Student: The target is a HesB/YadR/YfhF-family protein from Bacillota, with the sequence: MKFQITAEAEEYMLQKNESIMIMLSIMGGCCGGAAPIPKVELGTPKDLTSFEKTEVGKTIIYFDKGIEKVKEIKIDLSKLFYFKKLTIEFIE

The starting nanobody, numbered sequentially along its chain, is: EVQLVESGGGLVQPGGSLRLSCAASGFNIEDSIMSWVRQAPGKGLEWVSYILPYTGRTNYADSVKGRFTISRDNSKNTLYLQMNSLRAEDTASYYCARRSLYRPNEPVWGQGTLVTVSS

Folding the sequences together gives this model.
Amino acid sequence: MKFQITAEAEEYMLQKNESIMIMLSIMGGCCGGAAPIPKVELGTPKDLTSFEKTEVGKTIIYFDKGIEKVKEIKIDLSKLFYFKKLTIEFIE
Amino acid sequence: EVQLVESGGGLVQPGGSLRLSCAASGFNIEDSIMSWVRQAPGKGLEWVSYILPYTGRTNYADSVKGRFTISRDNSKNTLYLQMNSLRAEDTASYYCARRSLYRPNEPVWGQGTLVTVSS
Repeated sequence: MKFQITAEAEEYMLQKNESIMIMLSIMGGCCGGAAPIPKVELGTPKDLTSFEKTEVGKTIIYFDKGIEKVKEIKIDLSKLFYFKKLTIEFIE
Repeated sequence: EVQLVESGGGLVQPGGSLRLSCAASGFNIEDSIMSWVRQAPGKGLEWVSYILPYTGRTNYADSVKGRFTISRDNSKNTLYLQMNSLRAEDTASYYCARRSLYRPNEPVWGQGTLVTVSS
């Protein structure tokens, strides 16, 4: 598994000095749109049994075992008004 | 072309059991997020269950947990929903859905199969 981290995302991750979780999360929807989708968040999983662990630079990344065969993951930083949030995309 | 065809619906008495099938073509179900979603008459869509790629981890809506079981047979490229202890409120059209990890906002839906739970 290979990580493509943008300069903005890398700077943000170093500033926060926290682990990263990559997970499949259910997004609620009114019309059956609830389905697991890829998400990235700061922190450490409460239950590690479903996660693999790796290090990218100084950052520890936990990722859901259900995505272990993904070849490449892009992590970017989204900025909206005063909010910054990591975003994720899987690359074929 | 990606296609999903559901079958196994029908009329069943309360407390009964039914197994739905979803035959997939054009992709391997092991590589996808597979889901069951239902729509009761005159109501909106309600997510029922999903099974994750590779590991096969499952999850269920609270309304069906303990009564329904999602499964897949990768050799037959077929998704299943075993429904036990059926209730009248389970009456709905049941749809299977496929989402790729790479394009999760582009689901593919089957045509649905009707389940009627009535005495």

Tutor: Every structure and binding effect we discuss is a computational prediction, not a measurement.

Student: Imagine a binder that differs from the starting design only by Tyr50Phe/Leu101Tyr. How would its affinity compare?

Tutor: Its predicted affinity is lower. In the starting design, Tyr50 in CDR2 lies against target Ile26 and Pro36, while Leu101 in CDR3 meets target Leu24, Ile67 and Phe90. The variant has no reliable docked position. A larger, more polar tyrosine may fit that greasy patch badly, though the hydroxyl lost at 50 could also matter.

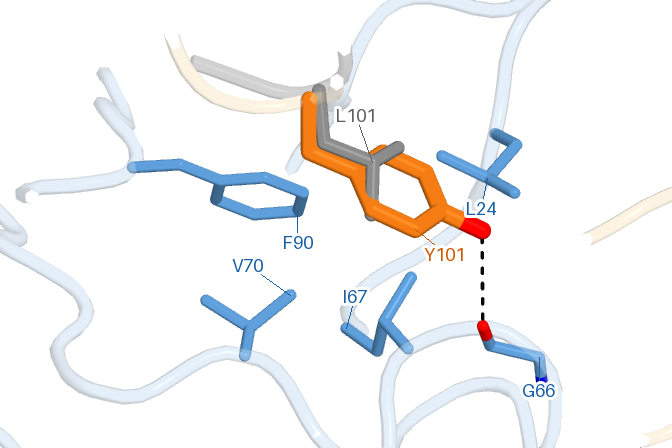
Leu101Tyr is shown near target Leu24, Ile67 and Phe90, with the old side chain gray, the new one orange and target residues blue. Here and below, any dashes link polar atoms that lie close in one sampled model; the discussion ignores those that don't recur across predictions.

Student: Is the Ile33Asp/Tyr54Asp variant a poorer binder than the baseline, our best design so far?

Tutor: Yes, it is predicted to be poorer. Ile33 in CDR1 rests on target Pro36, and Tyr54 in CDR2 lies along target Lys69. Aspartate could in principle pair with a lysine, but no convincing complex emerges. Both changes trade nonpolar surface for a charge that is costly to bury, so either could be responsible.

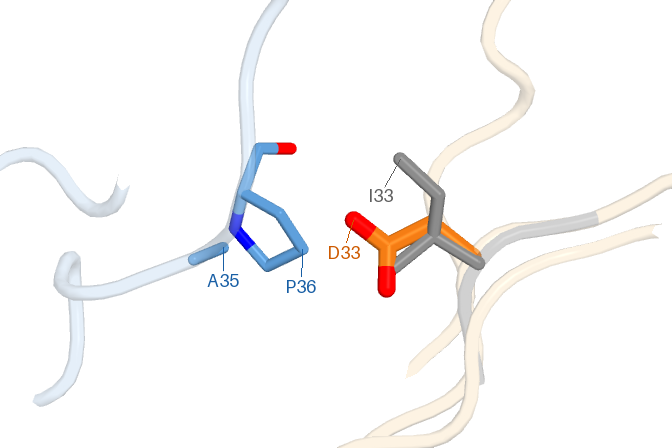
Ile33Asp is shown near target Ala35 and Pro36, with the variant laid onto the earlier design's pose.

Student: Does Ser35Ile retain, exceed or fall short of the baseline's binding?

Tutor: It exceeds it in the prediction and becomes the baseline. Ser35 in CDR1 has no consistent partner, whereas isoleucine reaches target Cys31, probably giving this cysteine- and glycine-rich loop a nonpolar surface to settle against. Binder Val37 also gains Cys31, Arg99 shifts its packing from target Ala35 to Cys30, and Arg57 gains a hydrogen bond to target Ser50. Binder Leu45 loses target Gly32.

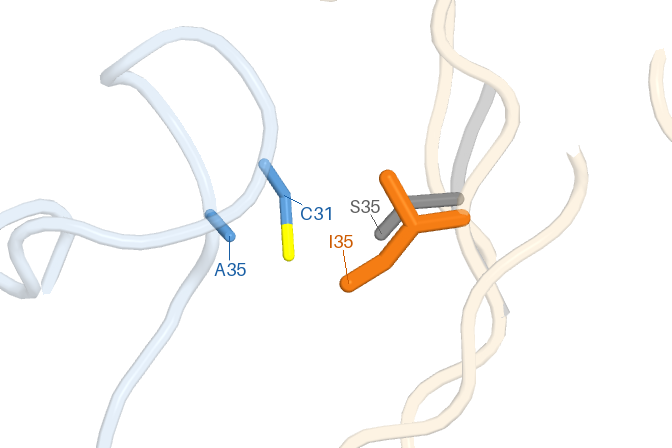
Ser35Ile is shown with target Cys31 and Ala35.

Student: Would Tyr102Ile disrupt binding?

Tutor: Yes, predicted binding is severely disrupted. Tyr102 in CDR3 spreads across target Val70, Phe90, Ile91 and Glu92, and with isoleucine the binder finds no dependable placement. A branched side chain presumably cannot cover that surface as a broad, flat ring does.

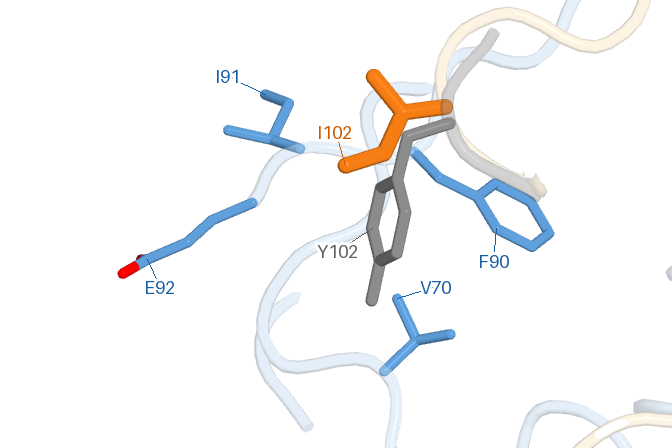
Tyr102Ile is shown with target Val70, Phe90, Ile91 and Glu92.

Student: Could Tyr50Trp boost binding?

Tutor: No, predicted binding stays about level, so the baseline keeps tyrosine. Tryptophan preserves the contacts with target Ile26 and Pro36 and adds a hydrogen bond to the backbone of target Ala34, while binder Ile35 picks up target Ala35. There seems to be room for the larger ring, but the added contacts bring no clear benefit.

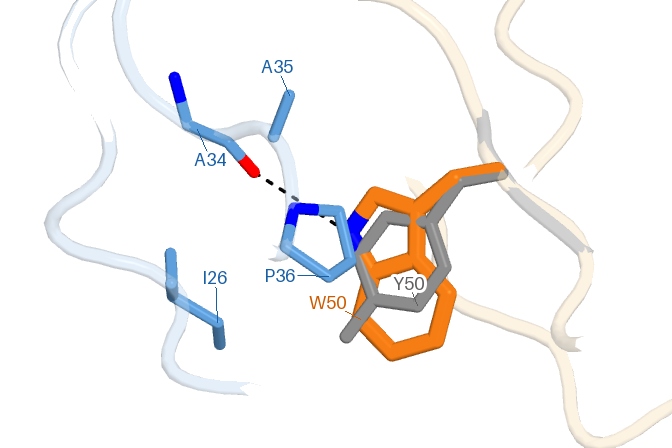
Tyr50Trp is shown with target Ile26, Ala34, Ala35 and Pro36.

Student: What consequence does Tyr50Ile/Pro107Tyr have?

Tutor: Predicted binding becomes much weaker. The changes remove the ring lying against target Ile26 and Pro36, along with a CDR3 proline that touches target Cys30. The resulting complex is too uncertain to read. Isoleucine's branching may fit poorly, or tyrosine may crowd the target loop; this round cannot separate them.

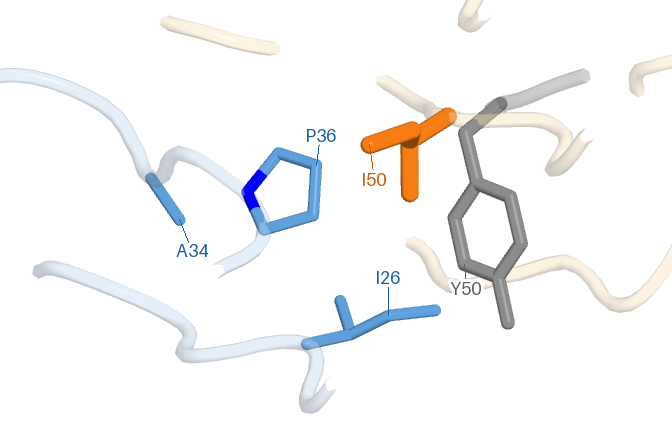
Tyr50Ile is shown with target Ile26, Ala34 and Pro36.

Student: Suppose the only difference from the baseline is Ile33Leu/Arg99Asn. How does affinity compare?

Tutor: It is predicted to be far lower. Arg99 in CDR3 lies against target Cys30 and Ile37 and hydrogen-bonds to the backbone of target Ala35 and Pro36. Asparagine is probably too short to do the same, and no credible arrangement is found. Leucine also reshapes the surface that binder position 33 offers target Pro36.

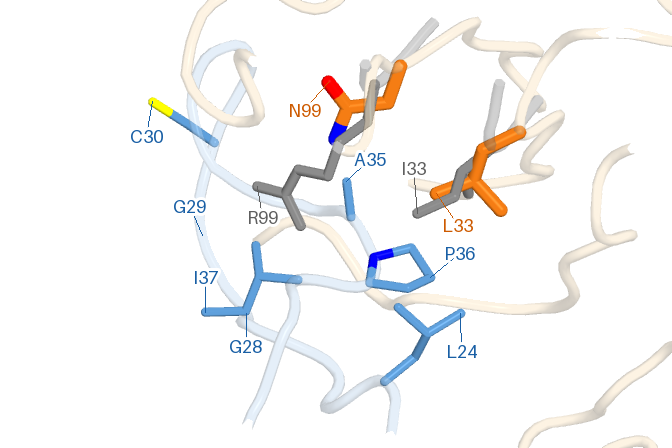
Arg99Asn and Ile33Leu are shown with target Cys30, Ala35, Pro36 and Ile37.

Student: Is Ile33Leu/Arg99Val a poorer binder than the baseline?

Tutor: Yes, far poorer by prediction, again without a trustworthy complex. Valine's side chain cannot make arginine's hydrogen bonds to the target backbone. It is tempting to blame position 99, but both rounds include Ile33Leu, so an altered fit against target Pro36 remains a possible cause.

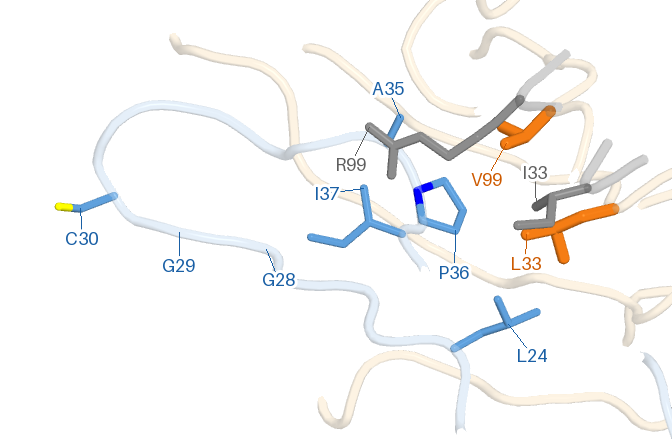
Arg99Val and Ile33Leu are shown with target Cys30, Ala35, Pro36 and Ile37.

Student: Does Pro53Ser/Ala97Leu keep, surpass or fall short of the baseline's binding?

Tutor: It falls far short in the prediction. Pro53 in CDR2 only grazes target Leu24 and Gly66, and Ala97 in CDR3 just brushes target Cys31. Such light contacts do not explain why the variant fails to dock convincingly. Proline may hold its loop in shape, or leucine may be too bulky at 97.

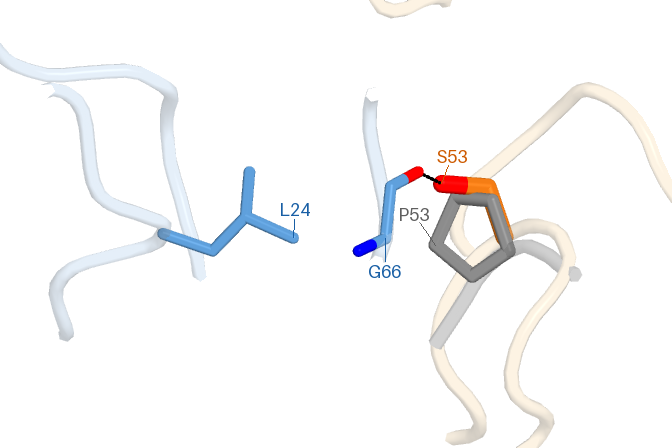
Pro53Ser is shown with target Leu24 and Gly66.

Student: Would Ile35Val/Pro53Tyr disrupt binding?

Tutor: Yes, the predicted disruption is large, and the binder's placement becomes uncertain. Valine shortens the side chain that reaches target Cys31, while tyrosine puts a big ring where proline skims target Leu24 and Gly66. Both variants lacking Pro53 fare badly, but each carries another change.

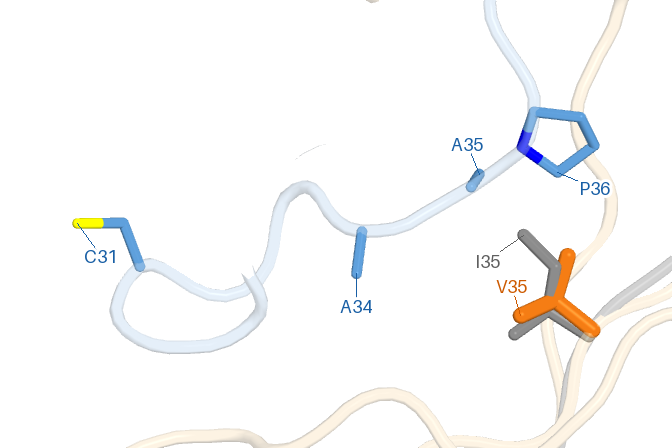
Ile35Val is shown with target Cys31, Ala34, Ala35 and Pro36.

Student: Could Tyr102Val strengthen binding?

Tutor: No, it is expected to reduce binding sharply. The tyrosine's contacts with target Val70, Phe90, Ile91 and Glu92 give way to no well-defined interface. Isoleucine and valine each fare badly as lone changes, which suggests that hydrophobicity is not enough here and that reach and shape matter.

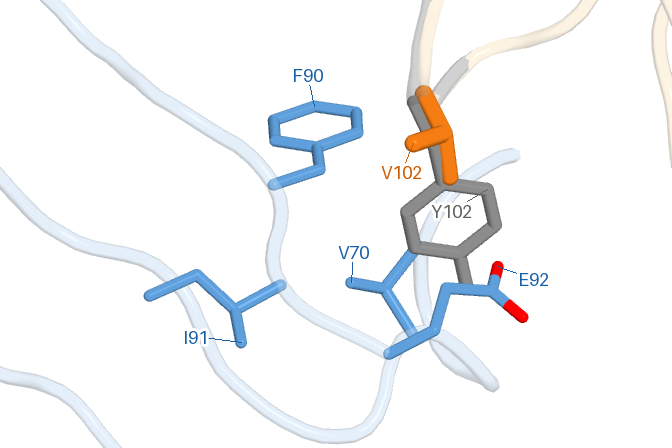
Tyr102Val is shown with target Val70, Phe90, Ile91 and Glu92.

Student: What does Leu52Phe do to binding?

Tutor: It makes predicted binding much weaker. Leu52 in CDR2 nestles against target Leu24 and Pro36, and with phenylalanine no reliable complex forms. Both side chains are nonpolar, so the likely problem is a rigid, larger ring in a space that suits leucine.

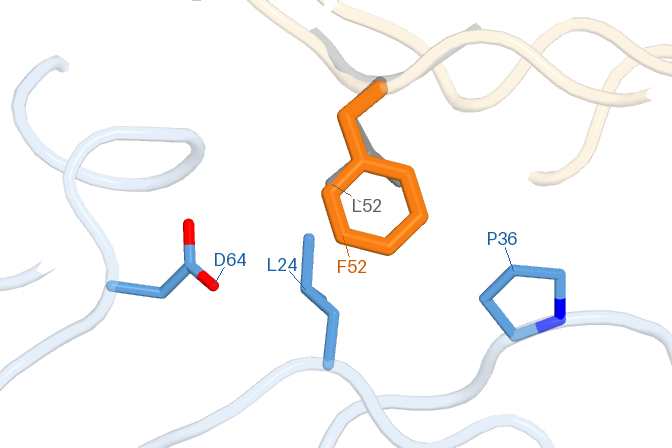
Leu52Phe is shown with target Leu24, Pro36 and Asp64.

Student: Picture the baseline with Arg57His/Tyr102Phe. Where would its affinity stand?

Tutor: Far lower, according to the prediction, with the docking left unresolved. Arg57 in CDR2 hydrogen-bonds to target Ser50, which the shorter histidine may not reach. Phenylalanine keeps a ring for the surface around target Phe90 but drops the hydroxyl. Either loss could count.

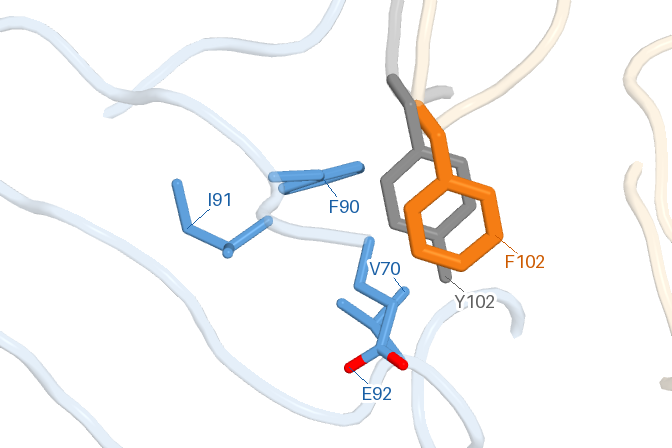
Tyr102Phe is shown with target Val70, Phe90, Ile91 and Glu92.

Student: Is Tyr50Ala/Arg57Leu a poorer binder?

Tutor: Yes, it is modelled as much poorer, with no settled position on the target. Alanine removes the ring that meets target Ile26 and Pro36, and leucine cannot hydrogen-bond to target Ser50. Replacing Arg57 again accompanies a large drop, although its share is not isolated.

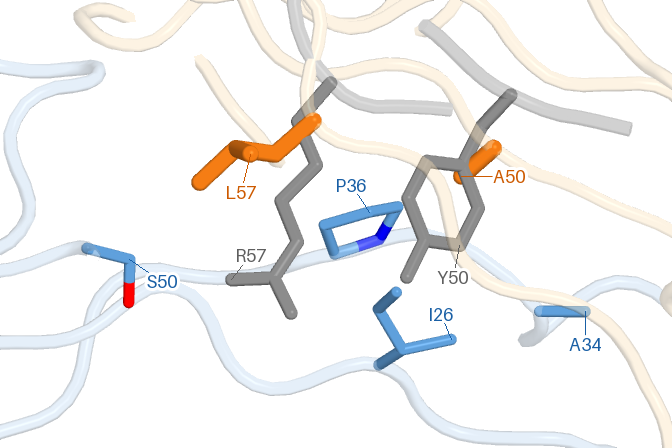
Tyr50Ala and Arg57Leu are shown with target Ile26, Ala34, Pro36 and Ser50.

Student: Does Tyr50Ser/Asn59Asp match, exceed or fall short of the baseline?

Tutor: It exceeds the baseline's predicted binding, and both changes carry forward. Serine at binder position 50 still touches target Pro36 but gives up Ile26. In the same loop, Asn59 only skims target Ile26, and aspartate has no steady partner. Binder Ile35 gains target Ala35, but it does so with Tyr50Trp too, so the contacts don't really explain the gain. Neither change can take sole credit, but a ring at 50 appears dispensable.

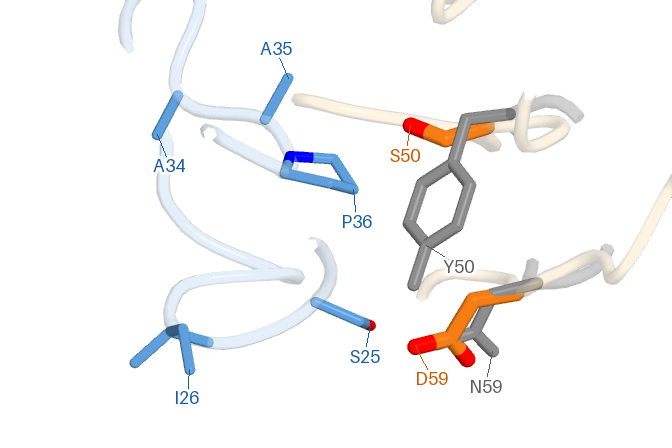
Tyr50Ser and Asn59Asp are shown with target Ile26, Ala34, Ala35 and Pro36.

Student: Would Ser50Glu/Tyr102Phe disrupt binding?

Tutor: Yes, heavily, in the prediction, and no believable complex remains. Glutamate brings a charge to where serine touches the nonpolar ring of target Pro36. Phenylalanine again removes the hydroxyl from the residue covering target Val70 and Phe90 through Glu92. Tyr102Phe never appears alone, so the hydroxyl's importance is only a suspicion.

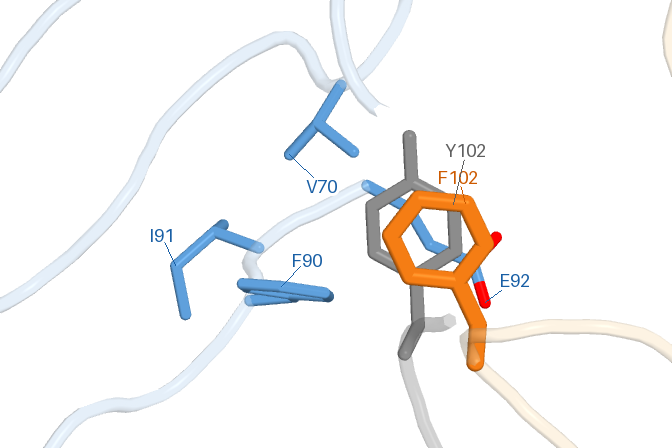
Tyr102Phe is shown with target Val70, Phe90, Ile91 and Glu92.

Student: Could Tyr54Thr/Pro107Met boost binding?

Tutor: Yes, it is predicted to, and this becomes the baseline. Where Tyr54 leans on target Lys69, threonine sits against target Gly66 and Glu68 and hydrogen-bonds to the Gly66 backbone. Binder Glu30 in CDR1 now forms a salt bridge with Lys69, perhaps because the ring is out of the way. Position 107 has no steady target contact before or after. That points toward threonine, though methionine could act indirectly.

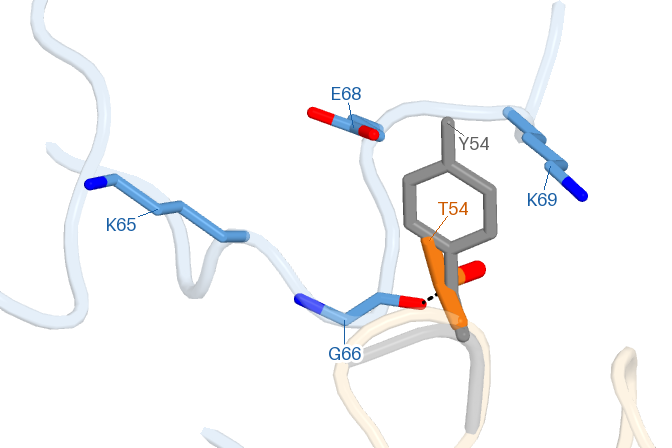
Tyr54Thr is shown with target Lys65, Gly66, Glu68 and Lys69.

Student: What effect does Ser50Phe have?

Tutor: Predicted binding becomes weaker, so serine stays. Phenylalanine keeps target Pro36 and regains target Ile26, and binder Leu45 gains target Cys31. The contacts don't account for the decline, but they show that touching more of the target need not help.

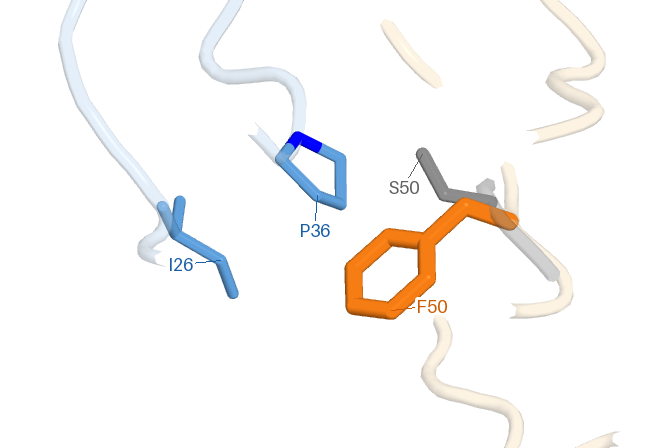
Ser50Phe is shown with target Ile26 and Pro36.

Student: Which design is best overall?

Tutor: The one carrying Ser35Ile/Tyr50Ser/Tyr54Thr/Asn59Asp/Pro107Met. It is predicted to bind far better than the starting design, with moderate confidence in its interface. Its sequence is: EVQLVESGGGLVQPGGSLRLSCAASGFNIEDSIMIWVRQAPGKGLEWVSSILPTTGRTDYADSVKGRFTISRDNSKNTLYLQMNSLRAEDTASYYCARRSLYRPNEMVWGQGTLVTVSS

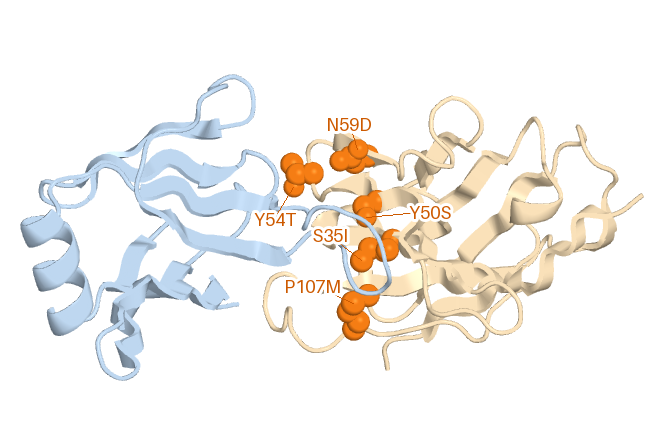
The whole final complex is shown with the target pale blue, the binder pale orange and side chains that differ from the start as orange spheres.

Student: So what does this target want from a binder?

Tutor: The predictions favor closely fitted nonpolar contacts. In CDR3, that means Tyr102 across target Val70 and Phe90 through Glu92, with Leu101 against target Ile67 and Phe90 and Pro104 against target Ile37 and Pro38. Binder Ile33 and Leu52 meet target Pro36, Ile35 supports the neighboring target loop, and framework Trp47 covers target Ile26, Ala34 and Ala35.

They also favor polar groups of the right reach. Arg99 bonds to the backbone of target Pro36, Thr54 to that of target Gly66, Arg57 to target Ser50 and Asp64, and Glu30 to target Lys69. At binder position 50, serine alongside Asp59 does best.

The clearest things to avoid are isoleucine or valine at 102 and phenylalanine at 52, or at 50 in place of serine. Putting acidic residues against target Pro36, or replacing Pro53, Arg57 or Arg99, also looks unfavorable, though that evidence comes only from paired changes.